Antibody Fv designs against the molybdopterin synthase sulfur carrier subunit

The target is the molybdopterin synthase sulfur carrier subunit from Actinomycetota: MATLRLFASAREAAGCGSDTFPEKSVGALLDAAIGRYGTPFAEVLPTCRVWLNGEEADRETALQDSDEVAVLPPVSGGL

The starting Fv, numbered sequentially along each chain, with its residues marked HC (heavy) or LC (light): VH: QVQLQESGPGLVKPSETLSLTCTVSGYSSSSDVVYNWIRQPFGKGLEWMGYIKDDDETGFNPSLKNRVTISRDTSKNQFSLKLSSVTAADTAVYYCARYDIEKFVVYWGQGTTVTVSS VL: DIQMTQSPSSLSASVGDRVTITCRASQDIDEYVNWYQQKPGKAPKLLIYYAEILQSGVPSRFSGSGSGTDYTFTISSLQPEDIATYFCQQNYSNPITFGGGTKLEIK

Folding the sequences together gives this model.
């Protein structure tokens, strides 16, 4: 299962900072997370960047069991 | 690699306007960038002055009491700071910084010292 | 404005020591915290963002943690090149604010 890491407002919206998902792509994992966490997370997610193992990933990117997907919300100002 | 360089006068008289330019060079594919001015009085902490985004949205530190203007010249890959009505308290090292949102990377200029003195 | 209260203001430690620096925010900032290293005469260098993520190229001896109002920065085994001033910074809300800094020296 891949690990989902949630930071800042995404963590607040989900109510947790880390979770696991059996889905086999980044997009499928994020869709499952919307179902698990509900509307607050669904509203935050489009503003966030998504990384796989520290690098930007798109929805089609395949996942392996040791992979880590991170959801990174925008910050205030420019720093 | 992105590089930033501050330029402008190192000495400004009280009550005048401090004007600095930051020249951005190097390749970047990022389209979500924020340009910032930050200053540091000698031996003191950092003070954020404000930003300008690629869409010309700005935000400023209210502690500077509307003395700050930040603008861009995209044809020259530059952004600028104006600080009006300066006093000795505005003596500091001034940094420009660029945040590339997609990469979570901040690029800093090397800093330029501005002294406000008669 | 969110005040970032950083402690200690200065610190002296030996090579190999574990070093801990703290910041307290005047309100909950939900992990919107950066940590910077600044060497004399140089611009700050971003080490850690979102309270705990290491910037690319930063050695693993650096780490960050915390939640709510209380955040910590740790160097697990101090090296001679770690002599610098360290700052926390919040980007939860404008204006962006910095901690007062911690000057770290090797004794």

All structures and binding outcomes here are computed predictions, and none has been measured.

Trial 1 changes HC Tyr51 to Met in CDR-H2. This variant is expected to bind about as tightly as the incumbent, the best design so far. The tyrosine rests on target Gly77, while methionine only grazes Gly78, so the ring seems dispensable. The starting design stays.

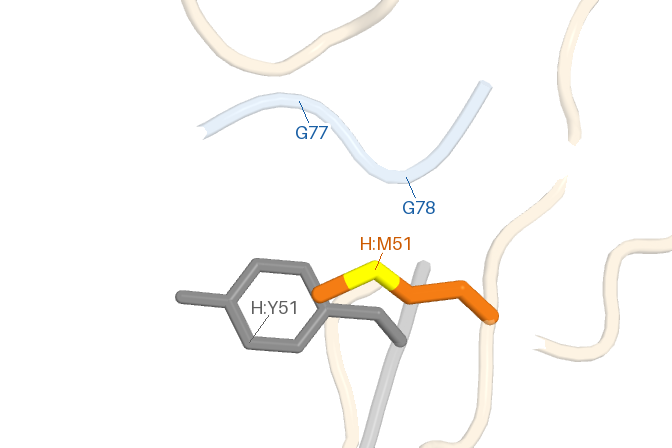
HC Tyr51 to Met near target Gly77 and Gly78, with the old side chain gray, the new one orange and target residues blue. The close-ups each come from a single predicted structure, whose polar contacts are dashed; the description keeps to bonds found in a majority of the models.

Trial 2 changes LC Ile96 to Val in CDR-L3. The variant is predicted to show weaker binding than the incumbent. Isoleucine lies against Gly77 and Leu79 in the target's C-terminal tail. Valine, one carbon smaller, hardly reaches the tail, which may explain the loss. The edit is dropped.

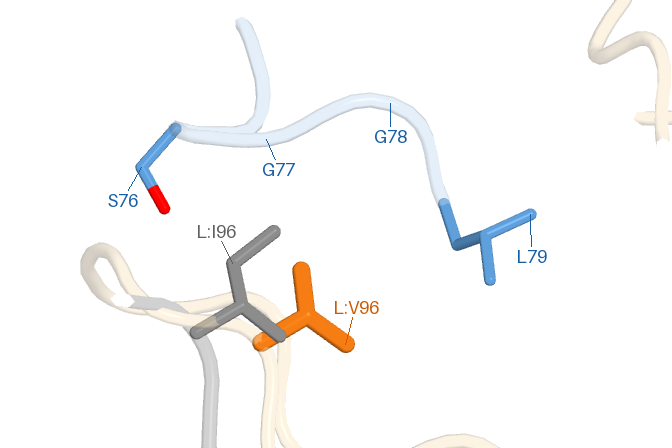
LC Ile96 to Val beside target Ser76 to Leu79.

Trial 3 pairs LC Ile53 to Leu in CDR-L2 with LC Ile96 to Val. The pair appears beneficial to predicted binding. Isoleucine at LC position 53 contacts only target Phe7, whereas leucine, branching farther from the backbone, also reaches Trp51 and Leu72. LC Val96 still makes little contact and was unfavorable alone, so the gain probably comes from leucine's fit on this hydrophobic patch. Both edits enter the incumbent.

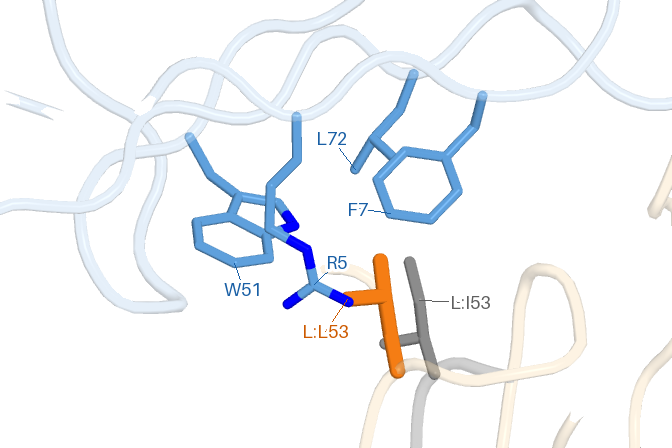
LC Ile53 to Leu with target Phe7, Trp51 and Leu72.

Trial 4 changes LC Asp30 to Asn in CDR-L1 and LC Tyr49 to Leu in the framework. Under these edits, predicted binding is better. Asparagine stays against target Ala8 and loses a hydrogen bond to the Ser9 backbone, but removes a negative charge next to Glu12. The tyrosine only brushed target Trp51 and Leu72, and leucine makes no lasting contact. Relief of repulsion is plausible, though neither edit is tested alone. Both are kept.

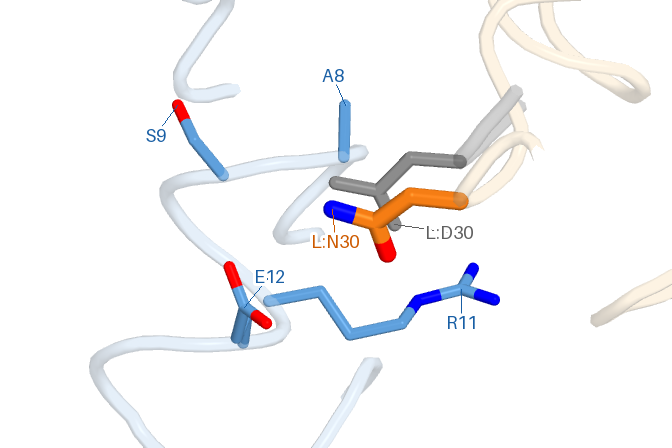
LC Asp30 to Asn near target Ala8, Ser9 and Glu12.

Trial 5 changes LC Tyr32 to Phe in CDR-L1 and LC Asn91 to Gln in CDR-L3. This variant is expected to bind more weakly than the incumbent. Phenylalanine still covers target Ala8 and Val75 but lacks the hydroxyl to bond with Ser9. Glutamine keeps asparagine's contacts with target Val75 and Leu79 and adds backbone hydrogen bonds to Ser76. Either the missing hydroxyl or the longer amide could be the cost, and neither edit is kept.

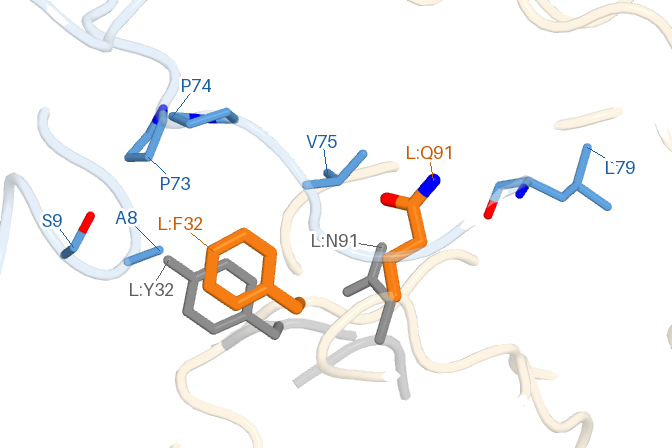
LC Tyr32 to Phe and LC Asn91 to Gln with target Ala8, Ser9, Val75 and Leu79.

Trial 6 changes LC Tyr50 to Val and LC Glu52 to Ser, both in CDR-L2. The variant is predicted to show weaker binding than the incumbent. The tyrosine spans target Phe7, Ala8, Leu72, Pro73 and Val75 and hydrogen-bonds to the Pro73 backbone, while valine reaches only Phe7. Serine gives up glutamate's contact with target Phe7 and reduces its salt bridge with Arg5 to a hydrogen bond. Both losses may matter, and the incumbent stands.

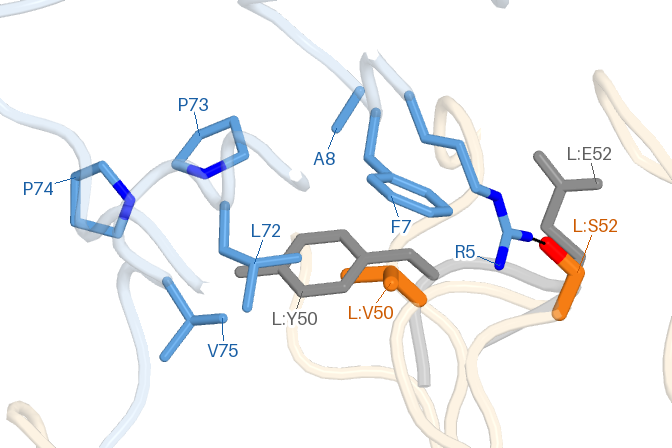
LC Tyr50 to Val and LC Glu52 to Ser with target Arg5, Phe7, Leu72, Pro73 and Val75.

Trial 7 changes HC Tyr51 to Phe and LC Leu53 to Arg. The pair appears strongly detrimental to predicted binding. Phenylalanine shifts the ring's contact from target Gly77 to Gly78. Arginine retains target Phe7 and Trp51 but loses Leu72, and brings a positive charge onto a hydrophobic patch near Arg5. Since HC position 51 tolerated methionine, arginine is the likelier cause. Both are discarded.

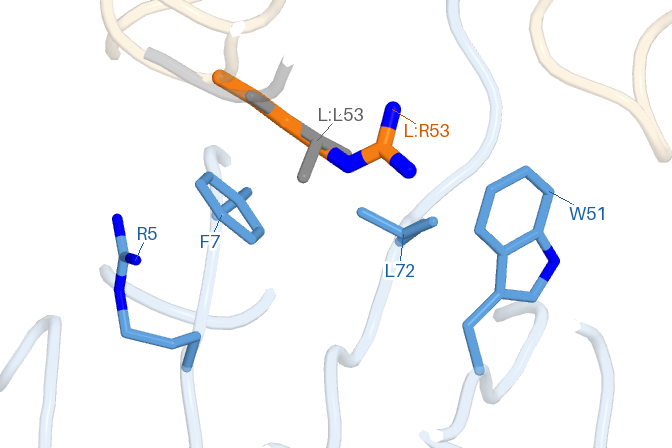
LC Leu53 to Arg with target Arg5, Phe7, Trp51 and Leu72.

Trial 8 changes LC Tyr32 to Leu and, in CDR-L3, LC Asn94 to His. Under these edits, modelled binding is worse. Leucine keeps target Ala8 but loses Val75 and the hydrogen bond to Ser9. Histidine settles on target Gly77, which asparagine only skimmed, and its backbone bonds to Ser76. These gains may not make up for the tyrosine, and the incumbent stays.

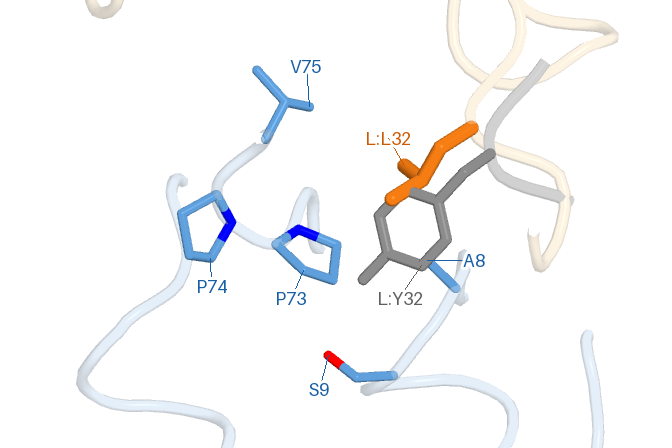
LC Tyr32 to Leu with target Ala8, Ser9 and Val75.

Trial 9 changes LC Asn91 to Ile. Compared with the incumbent, this variant is expected to bind more weakly. Isoleucine keeps target Val75 and gains a backbone hydrogen bond to Ser76, but loses both the packing against Leu79 and the bond to its backbone. With glutamine also part of an unfavorable pair, the site seems to suit a short polar side chain. Asparagine stays.

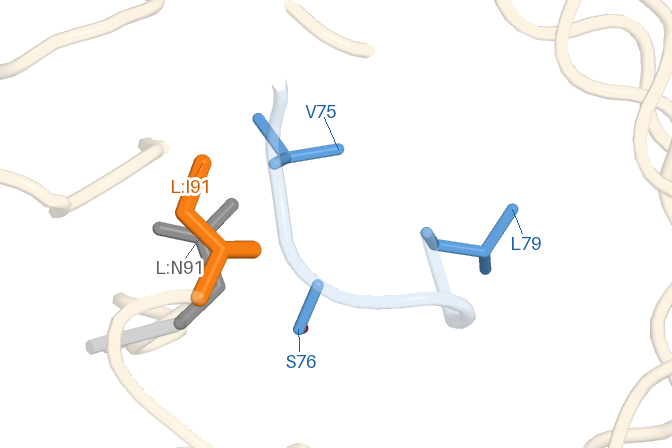
LC Asn91 to Ile with target Val75, Ser76 and Leu79.

Trial 10 changes HC Phe104 to Tyr in CDR-H3 and LC Glu31 to Asp in CDR-L1. The variant is predicted to bind on par with the incumbent. Tyrosine preserves the ring's contacts with target Arg49, Trp51 and Leu72 and adds hydrogen bonds to the Leu72 and Pro73 backbone. The shorter aspartate keeps the salt bridge with target Arg11 but loses the packing against it and a bond to the Ala8 backbone. The effects may cancel or both be small. Neither edit is kept.

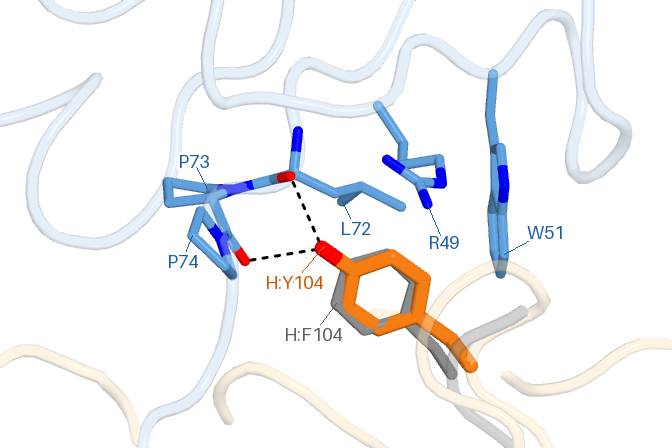
HC Phe104 to Tyr with target Arg49, Trp51, Leu72 and Pro73.

Trial 11 changes HC Ile101 to Gln in CDR-H3. The edit appears beneficial to predicted binding. Isoleucine has no stable contact with the target in the incumbent, while glutamine's backbone hydrogen-bonds to target Arg49. Because that bond does not use the side chain, the effect may be indirect, with a polar residue letting the loop sit more favorably. The variant becomes the incumbent.

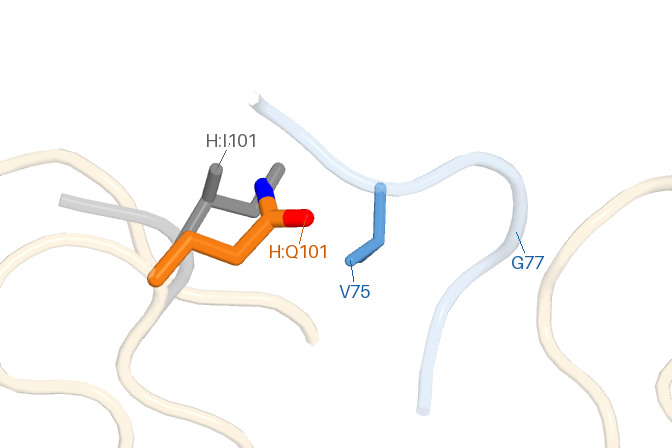
HC Ile101 to Gln with target Val75 and Gly77.

Trial 12 changes HC Asn36 to Leu in CDR-H1 and LC Tyr50 to Asn. Under these edits, predicted binding is much worse. Leucine still lies against target Gly78 and Leu79 but cannot make the amide's hydrogen bond to the Gly78 backbone. At LC position 50, asparagine keeps only target Phe7, as valine did. Both edits remove a bond to the target backbone, and the blame cannot be divided. Both are dropped.

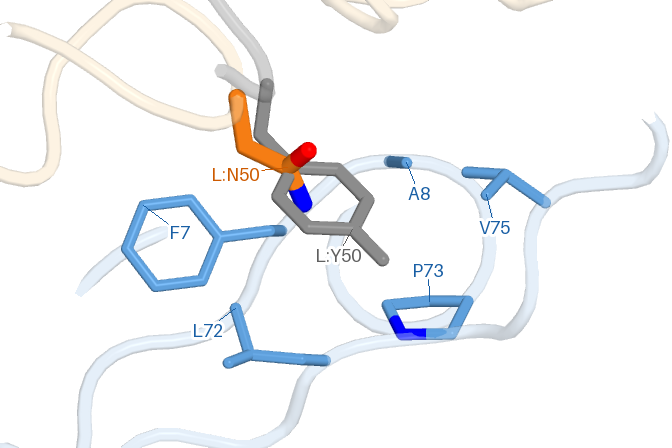
LC Tyr50 to Asn with target Phe7, Ala8, Leu72, Pro73 and Val75.

Trial 13 changes LC Tyr92 to Asp in CDR-L3. This variant is expected to bind about as tightly as the incumbent. The tyrosine bonds to target Ser76 through its backbone alone, and aspartate makes only glancing contact there. The ring has no partner on the target, which may be why so large a change matters so little. The incumbent stays.

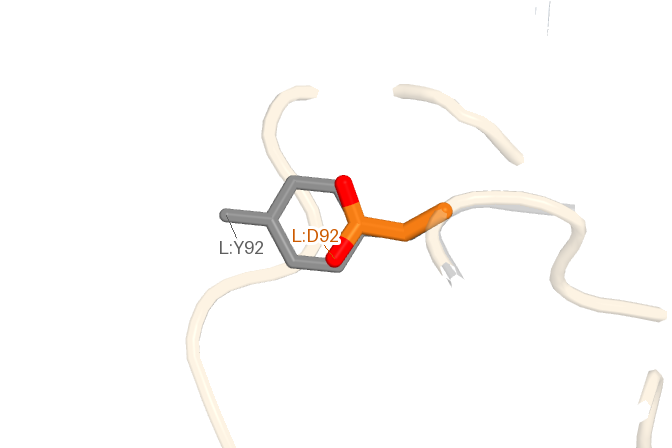
LC Tyr92 to Asp, with no target residue close enough to be drawn.

Trial 14 changes LC Glu52 to Asp and LC Asn91 to Val. The variant is predicted to show weaker binding than the incumbent. Aspartate exchanges contact with target Phe7 for a salt bridge with Arg11. Valine keeps target Val75 and the backbone bond with Ser76 but, like isoleucine, loses the hydrogen bond to Leu79. That parallel points to LC position 91 without clearing the aspartate. Neither edit is kept.

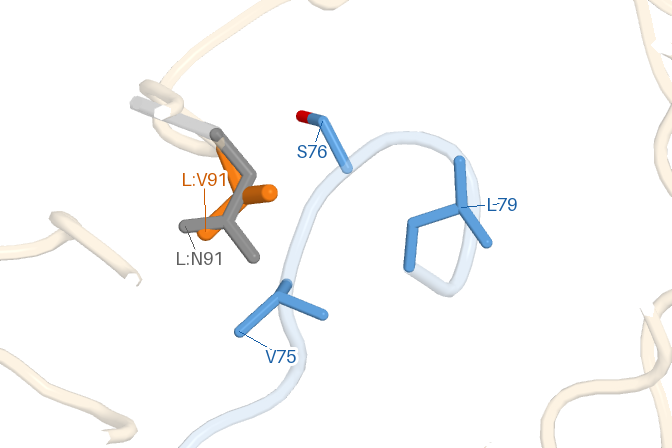
LC Asn91 to Val with target Val75, Ser76 and Leu79.

Trial 15 changes HC Glu102 to Thr and HC Phe104 to Tyr, both in CDR-H3. The pair appears inconsequential for predicted binding. Threonine stays against target Arg49 and removes a negative charge near Glu56, and tyrosine again bonds to the target backbone at Leu72 and Pro73. HC Gln101 loses its bond to target Arg49, which may offset these gains. The incumbent stands.

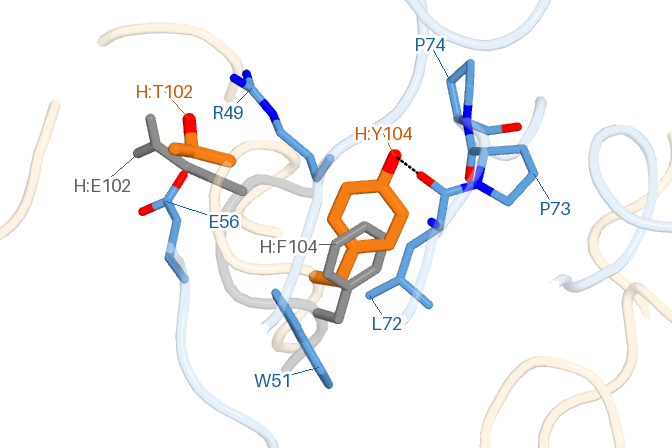
HC Glu102 to Thr and HC Phe104 to Tyr with target Arg49, Trp51, Glu56, Leu72 and Pro73.

The best design is the trial 11 variant, carrying HC Gln101 and LC Asn30, Leu49, Leu53 and Val96. It is predicted to bind far better than the start, with moderate confidence in the modelled interface.

Its sequence: VH: QVQLQESGPGLVKPSETLSLTCTVSGYSSSSDVVYNWIRQPFGKGLEWMGYIKDDDETGFNPSLKNRVTISRDTSKNQFSLKLSSVTAADTAVYYCARYDQEKFVVYWGQGTTVTVSS VL: DIQMTQSPSSLSASVGDRVTITCRASQDINEYVNWYQQKPGKAPKLLILYAELLQSGVPSRFSGSGSGTDYTFTISSLQPEDIATYFCQQNYSNPVTFGGGTKLEIK

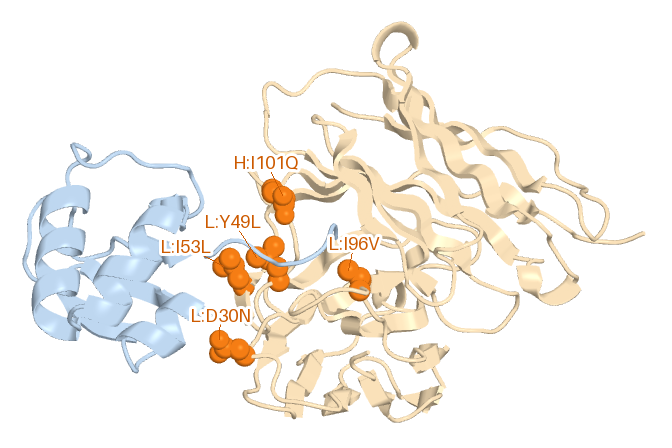
The final complex, with the target pale blue, the binder pale orange and side chains that differ from the start as orange spheres.

The predictions favor large rings on the target's hydrophobic surface: LC Tyr50 across Phe7, Leu72, Pro73 and Val75, and phenylalanine or tyrosine at HC position 104 against Arg49, Trp51 and Leu72. Leucine suits LC position 53, although it retains only target Phe7 in the final model. Along the target's tail, the predictions favor short amides that bond to the backbone, LC Asn91 to Leu79 and probably HC Asn36 to Gly78. Around the target's helix, the favored set is LC Tyr32 at Ser9, an acid at LC position 31 facing Arg11, and neutral LC Asn30 beside Glu12. Glutamine is preferred to isoleucine at HC position 101.

The predictions argue against small residues at LC position 50, arginine at LC position 53, replacing LC Tyr32 and making the tail's amide partners hydrophobic, though most of this evidence comes from paired edits. LC Val96 is carried along despite being unfavorable alone, and HC position 51 and LC position 92 seem to leave room for variation.